Designing a nanobody against elongation factor 1-gamma

The target is elongation factor 1-gamma from Schistosoma haematobium: MDAFKRVFSNMDKEEAVSYFWDNFDPEAYSIWSCSYLFSDSLTLLFMTSNLVGGFFQRAVKMSKYGFGIMRIIGEDRNHTIQGIWIWRGTGLIFELDEDLQVDYESYEWKKLDHNSESTKALVHEYFTYKPEDGRLNQYKVFK

The starting nanobody, numbered sequentially along its chain, is: QVQLQESGGGLVQAGGSLRLSCAASGNSISLYAIGWYRQAPGKEREFVAAIMVSGSTKYADSVKGRFTISRDNAKNTVYLQMNSLKPEDTAVYYCASLDGNYWGQGTQVTVSS

Modelled complex:
């Protein structure tokens, strides 16, 4: 986990994708998607950014067990929050921490099949796509 | 929070073309990475093609060069243009978000020899 986080921070993102798959152990780690359940209640992008930041702050004690990317996609009053996470273990770690229950319940979490082409496409998109001009407003890394 | 509905399936002769549509409602299609999957009788569901939020596309090797995925944000729809169809392309085709959260009901494509 720590070696991957250094590669992600310091290397070209295409190289980080290659490193991730070359070193991913499905018996020790799991890949998860999340999607915010209450997008209809989201209003201003900065408020949504603070919401995600608050989640990261509450999860900080878990940082050595995981890595995540959260994306805010869209514009004021018409956006959503989506994420890809890599957690140590084969289960969802949030189920064991009372401080994260609200955050856990606010997102739909799905374990992704690491062998699936759709998972590989998502991981590649999340690691490499940056906000230039388009639908991706913000990109926040949990590490 | 997004509902997906496929259309455009049918019967076509080998070598022919079809265009499938995945219409979204409840939210903008542009907020989601969308994929097409297919399942033939007695087989596991397989990945066909995807279009990312960025607009980047991905194809299964079996369909590269024949199928094209595209997105029209104004119509809130993702398309799968299927050219040079073969009998082995016969399946129920599903559109879905790539994270697995939202699925259409499927549309039948039958390619006769």
């Amino acid at each position: 986990m720590d070696a991957f986080k250094r590669v992600f921070s310091n290397m070209d993102k295409e190289e980080a994708v290659s490193y991730f798959w070359d070193n991913f152990d499905p018996e020790a780690y799991s890949i998860w998607s999340c999607s915010y359940l209450f997008s209809d209640s989201l209003t201003l992008l900065f408020m949504t950014s603070n919401l995600v930041g608050g989640f990261f702050q509450r999860a900080v004690k878990m940082s050595k067990y995981g890595f995540g990317i959260m994306r805010i996609i869209g514009e004021d009053r018409n956006h959503t929050i989506q994420g890809i996470w890599i957690w140590r273990g084969t289960g969802l770690i949030f189920e064991l921490d009372e401080d994260l229950q609200v955050d856990y319940e606010s997102y739909e979490w799905k374990k992704l099949d690491h062998n699936s082409e759709s998972t590989k496409a998502l991981v590649h998109e999340y690691f490499t796509y940056k906000p230039e001009d388009g639908r991706l407003n913000q990109y926040k890394v949990f590490k | 929070q997004v509902q997906l509905q496929e259309s455009g399936g049918g019967l076509v002769q080998a070598g022919g073309s079809l265009r499938l549509s995945c219409a979204a409602s409840g939210n903008s299609i542009s907020l989601y990475a969308i994929g097409w999957y297919r399942q033939a009788p007695g087989k596991e569901r397989e990945f066909v093609a995807a279009i990312m939020v960025s607009g980047s596309t991905k194809y299964a090797d079996s369909v590269k060069g024949r199928f094209t995925i595209s997105r029209d944000n104004a119509k809130n729809t993702v398309y799968l243009q299927m050219n040079s169809l073969k009998p082995e392309d016969t399946a129920v085709y599903y559109c879905a978000s790539l994270d697995g959260n939202y699925w259409g009901q499927g549309t039948q494509v039958t390619v006769s020899s």

Every structure and every statement about binding here comes from computation, with nothing measured.

We begin with L31N in the nanobody's CDR1, and predicted affinity is essentially unchanged. Leucine packs against the target's I73 and T80 while its backbone hydrogen-bonds to Q82. Asparagine gives up T80 but adds a hydrogen bond to R135, apparently an even trade. The starting design remains the current lead.

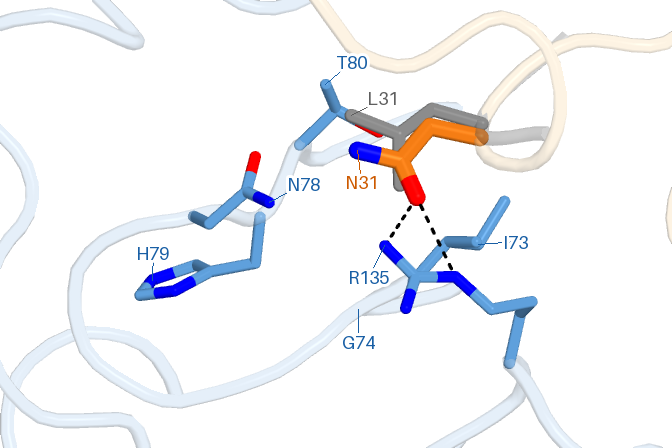
L31N is shown near target I73, T80 and R135, with the old side chain gray, the new one orange and target residues blue. Throughout, dashed lines are the polar contacts of just the one model drawn; some don't hold up in repeat predictions, and the text doesn't count them.

With L98F in CDR3, predicted affinity is far lower. Leucine rests against S118 and L122 on a target helix, whereas the phenylalanine variant cannot be placed reliably on the target. A rigid ring may be too bulky here.

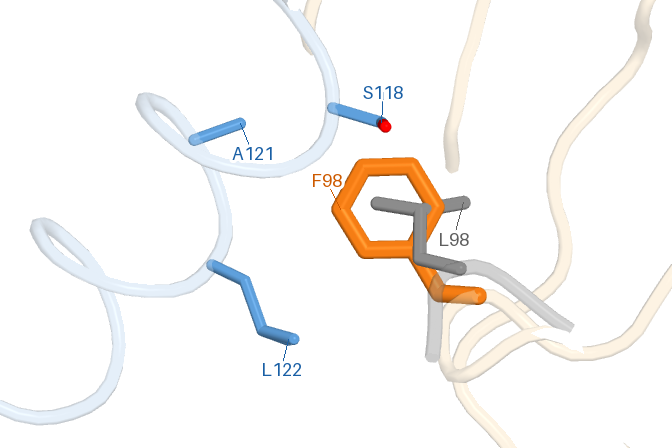
L98F is shown with target S118, A121 and L122.

Next, L31N joins M52F and V53I in CDR2, and predicted affinity falls sharply. In the current lead, M52 lies against target A121 and E125, and V53 against I73. No dependable complex emerges. Since L31N was neutral alone, suspicion falls on the CDR2 mutations, though we cannot separate them.

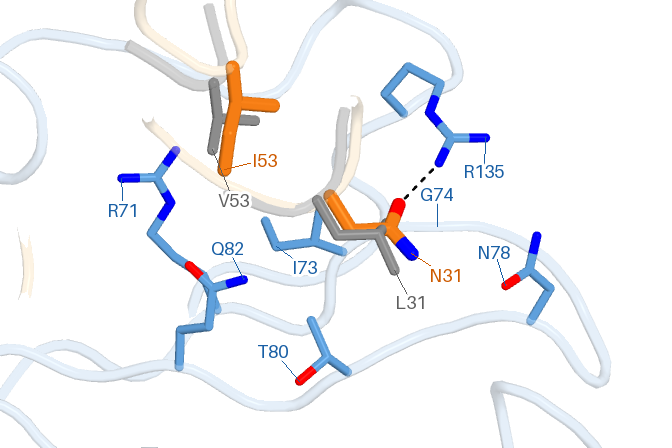
L31N and V53I appear near target R71, I73, T80 and Q82.

L98I gives lower predicted affinity. Isoleucine reaches the same target residues as leucine, S118 and L122, so the contacts alone do not explain the drop. Branching closer to the backbone may make it fit less comfortably.

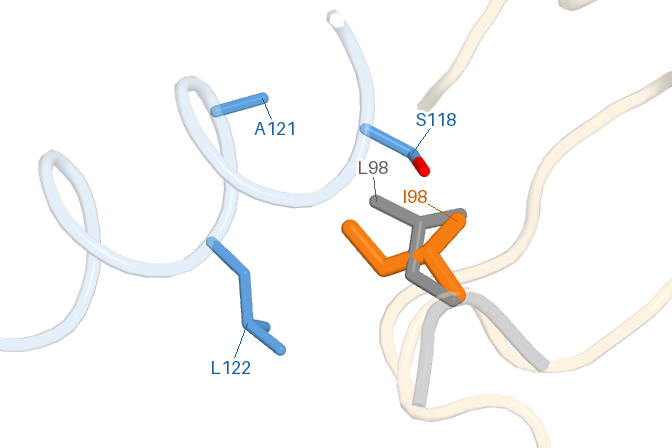
L98I sits beside target S118, A121 and L122.

Combining L98I with D99G and G100S, all in CDR3, makes predicted affinity much lower, and the binding mode becomes uncertain. In the current lead, D99 only grazes the target, while the G100 backbone hydrogen-bonds to target K110. Moving a glycine could reshape the loop, adding to the cost of isoleucine.

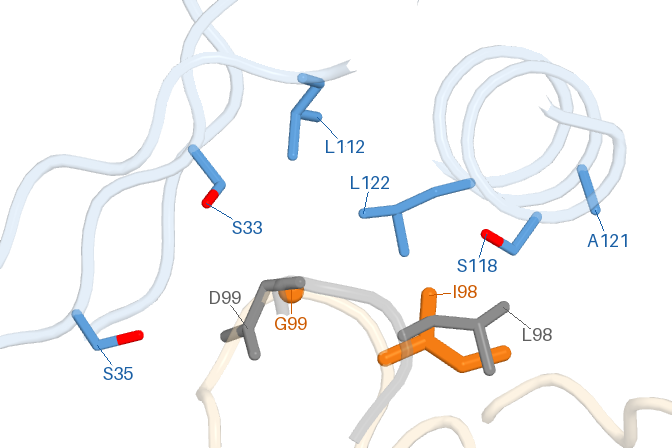
D99G and L98I are drawn with target S33, S35, S118 and L122.

For S30R, V53H and N101D, one in each CDR, predicted affinity is again far lower. The original residues contact target R135, I73 and K110 respectively, and the variant has no trustworthy placement. An arginine where serine hydrogen-bonded to R135 could bring repulsion, but any of these mutations might be responsible.

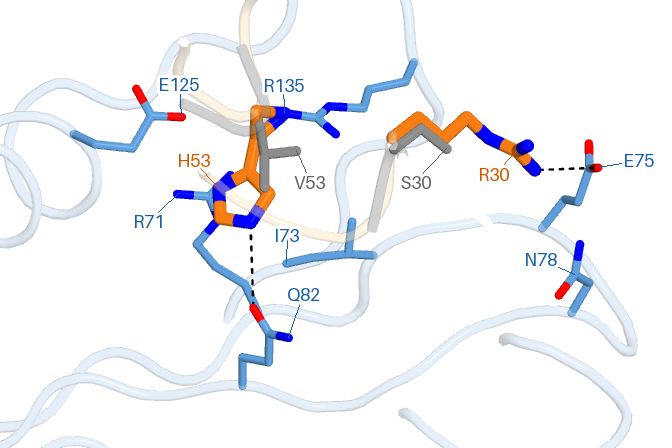
V53H and S30R appear with target R71, I73 and R135.

S28N and S30Y in CDR1, together with S54R in CDR2, lower predicted affinity steeply. Position 28 still only brushes target N78, and Y30 loses serine's hydrogen bond to R135. R54 forms a salt bridge with target D133 but gives up serine's side-chain hydrogen bond to E125. A new salt bridge does not guarantee a better interface.

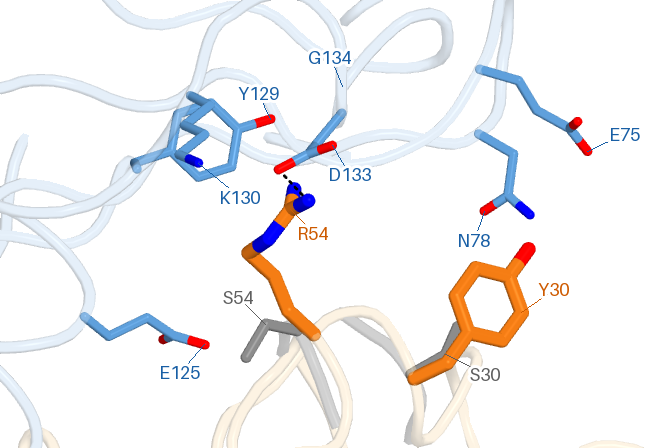
S54R and S30Y are shown with target E75, N78, E125 and D133.

The next variant carries S28G, Y32T and D99T, and its predicted affinity is much lower, with no reliable arrangement of the two proteins. The replaced residues make only glancing contact with the target, so lost contacts explain little. Perhaps they help shape CDR1 and CDR3.

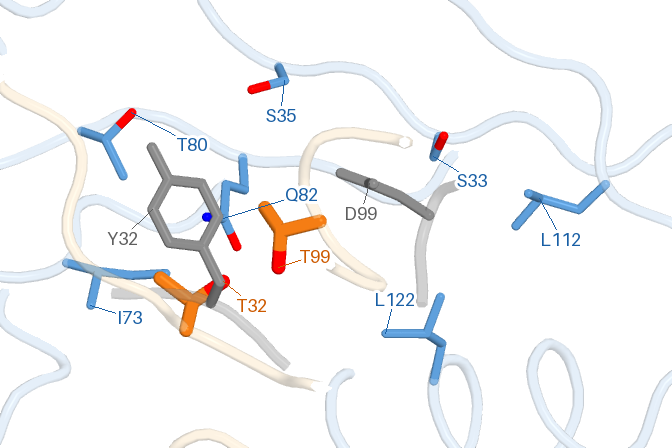
D99T and Y32T, with the variant laid onto the earlier design's pose, appear near target S33, S35 and Q82.

Now take V53F and N101F: predicted affinity is higher. Where valine touched only target I73, F53 also reaches R71, Q82, E125 and Y126. Where asparagine touched only K110, F101 spreads over the strand residues S33, C34, S35, E108, W109 and K110. Broad rings can cover the nonpolar parts of even charged side chains, which plausibly outweighs the lost S30 hydrogen bond to target R135 and L98 contact with S118. Neither mutation can claim sole credit, and both enter the current lead.

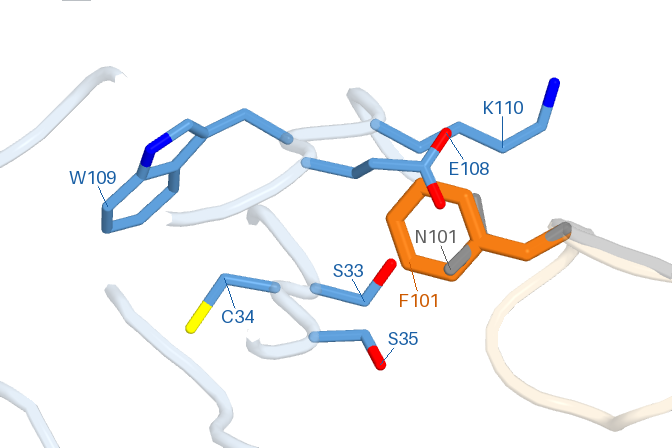
N101F is shown against target S33, C34, S35, E108, W109 and K110.

L31E leaves predicted affinity about where it was. Glutamate keeps the contact with target I73 and forms salt bridges with R71 and R135, but loses T80 and the backbone bond to Q82. The cost of stripping water from these charges may also offset their attraction. We keep leucine.

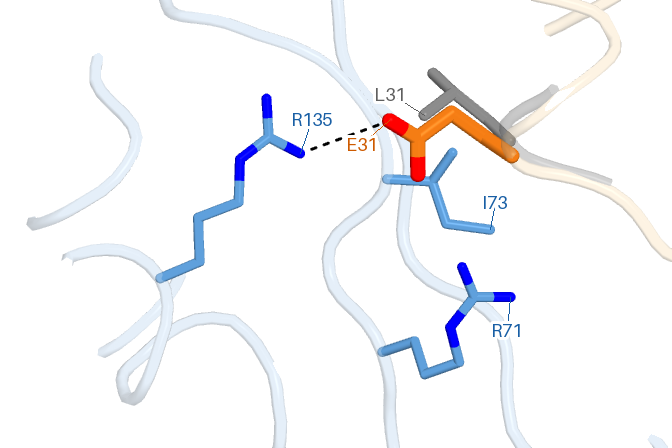
L31E appears with target R71, I73 and R135, with the old binder laid onto the new pose.

Together, I29V and L31N in CDR1 and K58V in CDR2 raise predicted affinity. Position 29 has no persistent target contact either way. N31 now hydrogen-bonds to the backbone of target N78, and V58 packs against A121, which lysine by this point only skimmed. Nanobody S28, Y32 and L98 also gain contacts, with N78, T80 and S118 respectively. Valine seems a good match for a small nonpolar alanine, but its contribution is not isolated. This variant becomes the current lead.

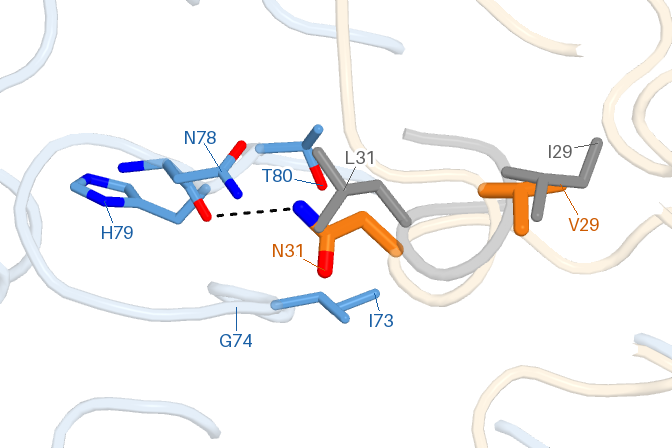
L31N and I29V are drawn with target I73, N78 and T80.

Predicted affinity under M52L and F53Y comes out lower. Leucine keeps methionine's contacts with target A121 and E125. Tyrosine retains I73 and Y129 but loses the packing on R71, E125 and Y126, despite a new backbone bond to E125. The added hydroxyl may displace the ring, although M52L could contribute too.

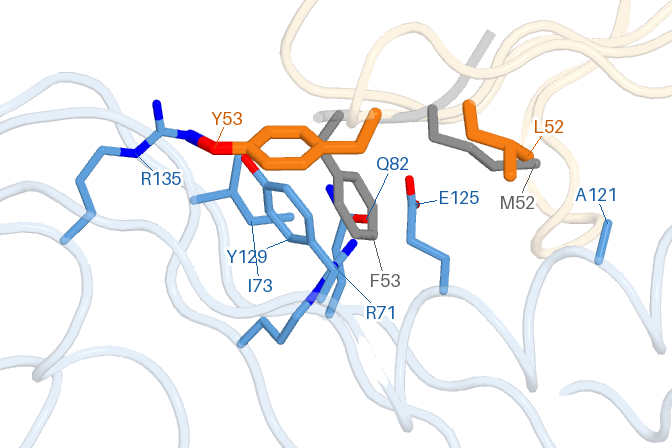
F53Y and M52L appear with target R71, I73, A121, E125 and Y129.

F53V and L98T also yield lower predicted affinity. Valine no longer packs on target R71, E125 or Y126, and threonine loses S118 and scarcely reaches L122. Both side chains shrink, so reduced nonpolar coverage is a likely explanation.

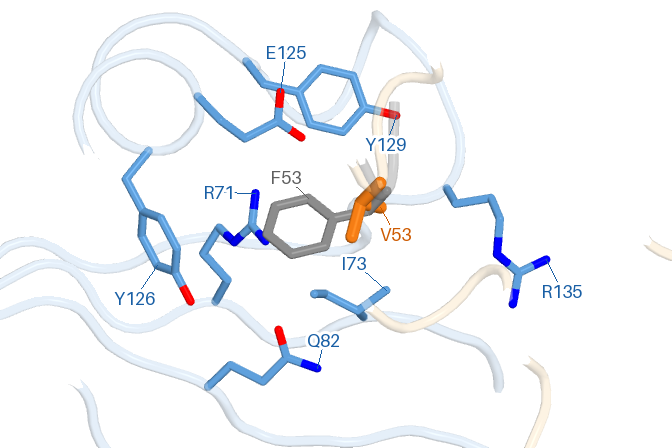
F53V is shown with target R71, I73, E125, Y126 and Y129.

With F53Y, S54R and the CDR3 mutation Y102L, predicted affinity drops. Y53 shifts away from target I73 and Y129 toward L122. R54 gains a salt bridge with E125 and hydrogen bonds to T128, but leaves Y129, while L102 loses tyrosine's hydrogen bond to S35. Nanobody D61 also comes near the like-charged target E117. The cost may be spread across these changes.

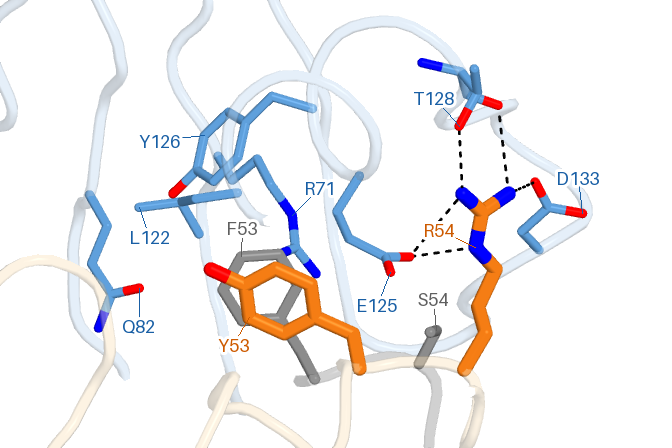
F53Y and S54R are drawn with target R71, L122, E125 and T128.

L98M makes little difference to predicted affinity. Methionine covers target S118 and L122 as leucine does, although framework residue Y37 loses its hydrogen bond to S118. Taken with isoleucine and phenylalanine, this suggests a site suited to a flexible, medium-sized nonpolar chain without branching next to the backbone. Leucine stays.

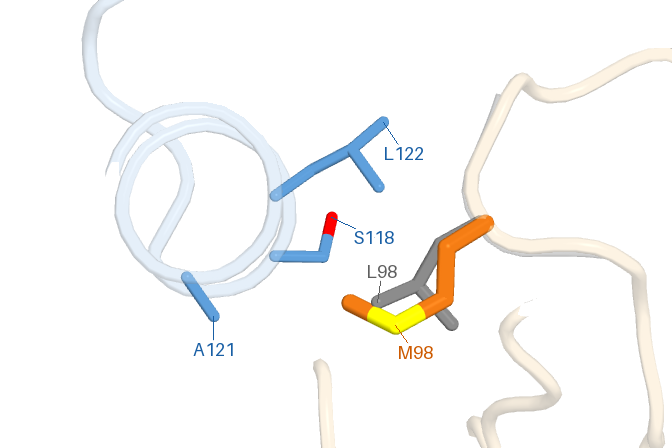
L98M lies beside target S118, A121 and L122.

For N31K, predicted affinity is higher. Lysine preserves the packing on target I73 and the bonds to Q82 and the N78 backbone, and adds a hydrogen bond to the N78 side chain. Its long stem and polar tip seem to serve both needs, even as nanobody S28 loses N78 and Y32 loses T80. The mutation is kept.

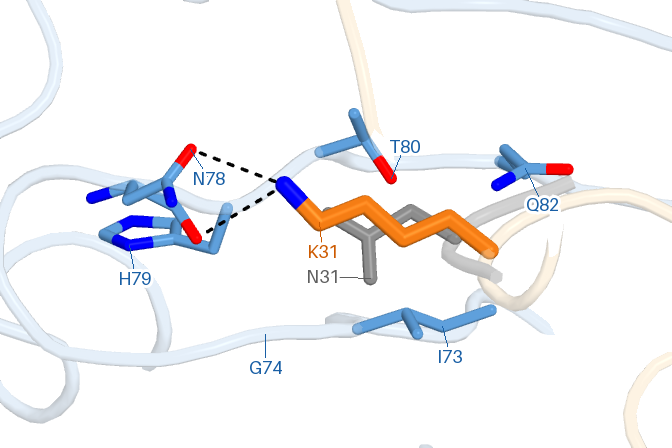
N31K is shown with target I73, N78, T80 and Q82.

That variant is the best overall. It carries I29V, L31K, V53F, K58V and N101F, with a confidently modelled interface and far higher predicted affinity than the start: QVQLQESGGGLVQAGGSLRLSCAASGNSVSKYAIGWYRQAPGKEREFVAAIMFSGSTVYADSVKGRFTISRDNAKNTVYLQMNSLKPEDTAVYYCASLDGFYWGQGTQVTVSS

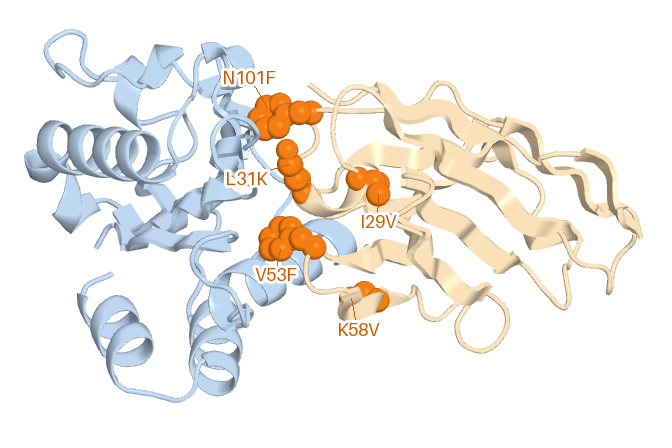
The final complex shows the target in pale blue, the nanobody in pale orange and the side chains that differ from the start as orange spheres.

So what does this target want? The predictions favor phenylalanines at nanobody positions 53 and 101, introduced as a pair, one bridging target R71 and I73 to E125 and Y126, the other covering the strands around S35 and W109. At 31 they favor lysine, which can both pack on I73 and hydrogen-bond to N78. Along the target helix from E117 to E125, they favor leucine or methionine at 98, with M52, V58, a small hydrogen-bonding S54 and the framework aromatics Y37 and F47 completing the contact.

They disfavor phenylalanine or isoleucine at 98. Tyrosine at 53, arginine at 54 and replacements at 30 or 99 also look unpromising, though these appear only alongside other mutations. Overall, well-fitted packing and hydrogen bonds fare better in these predictions than added salt bridges.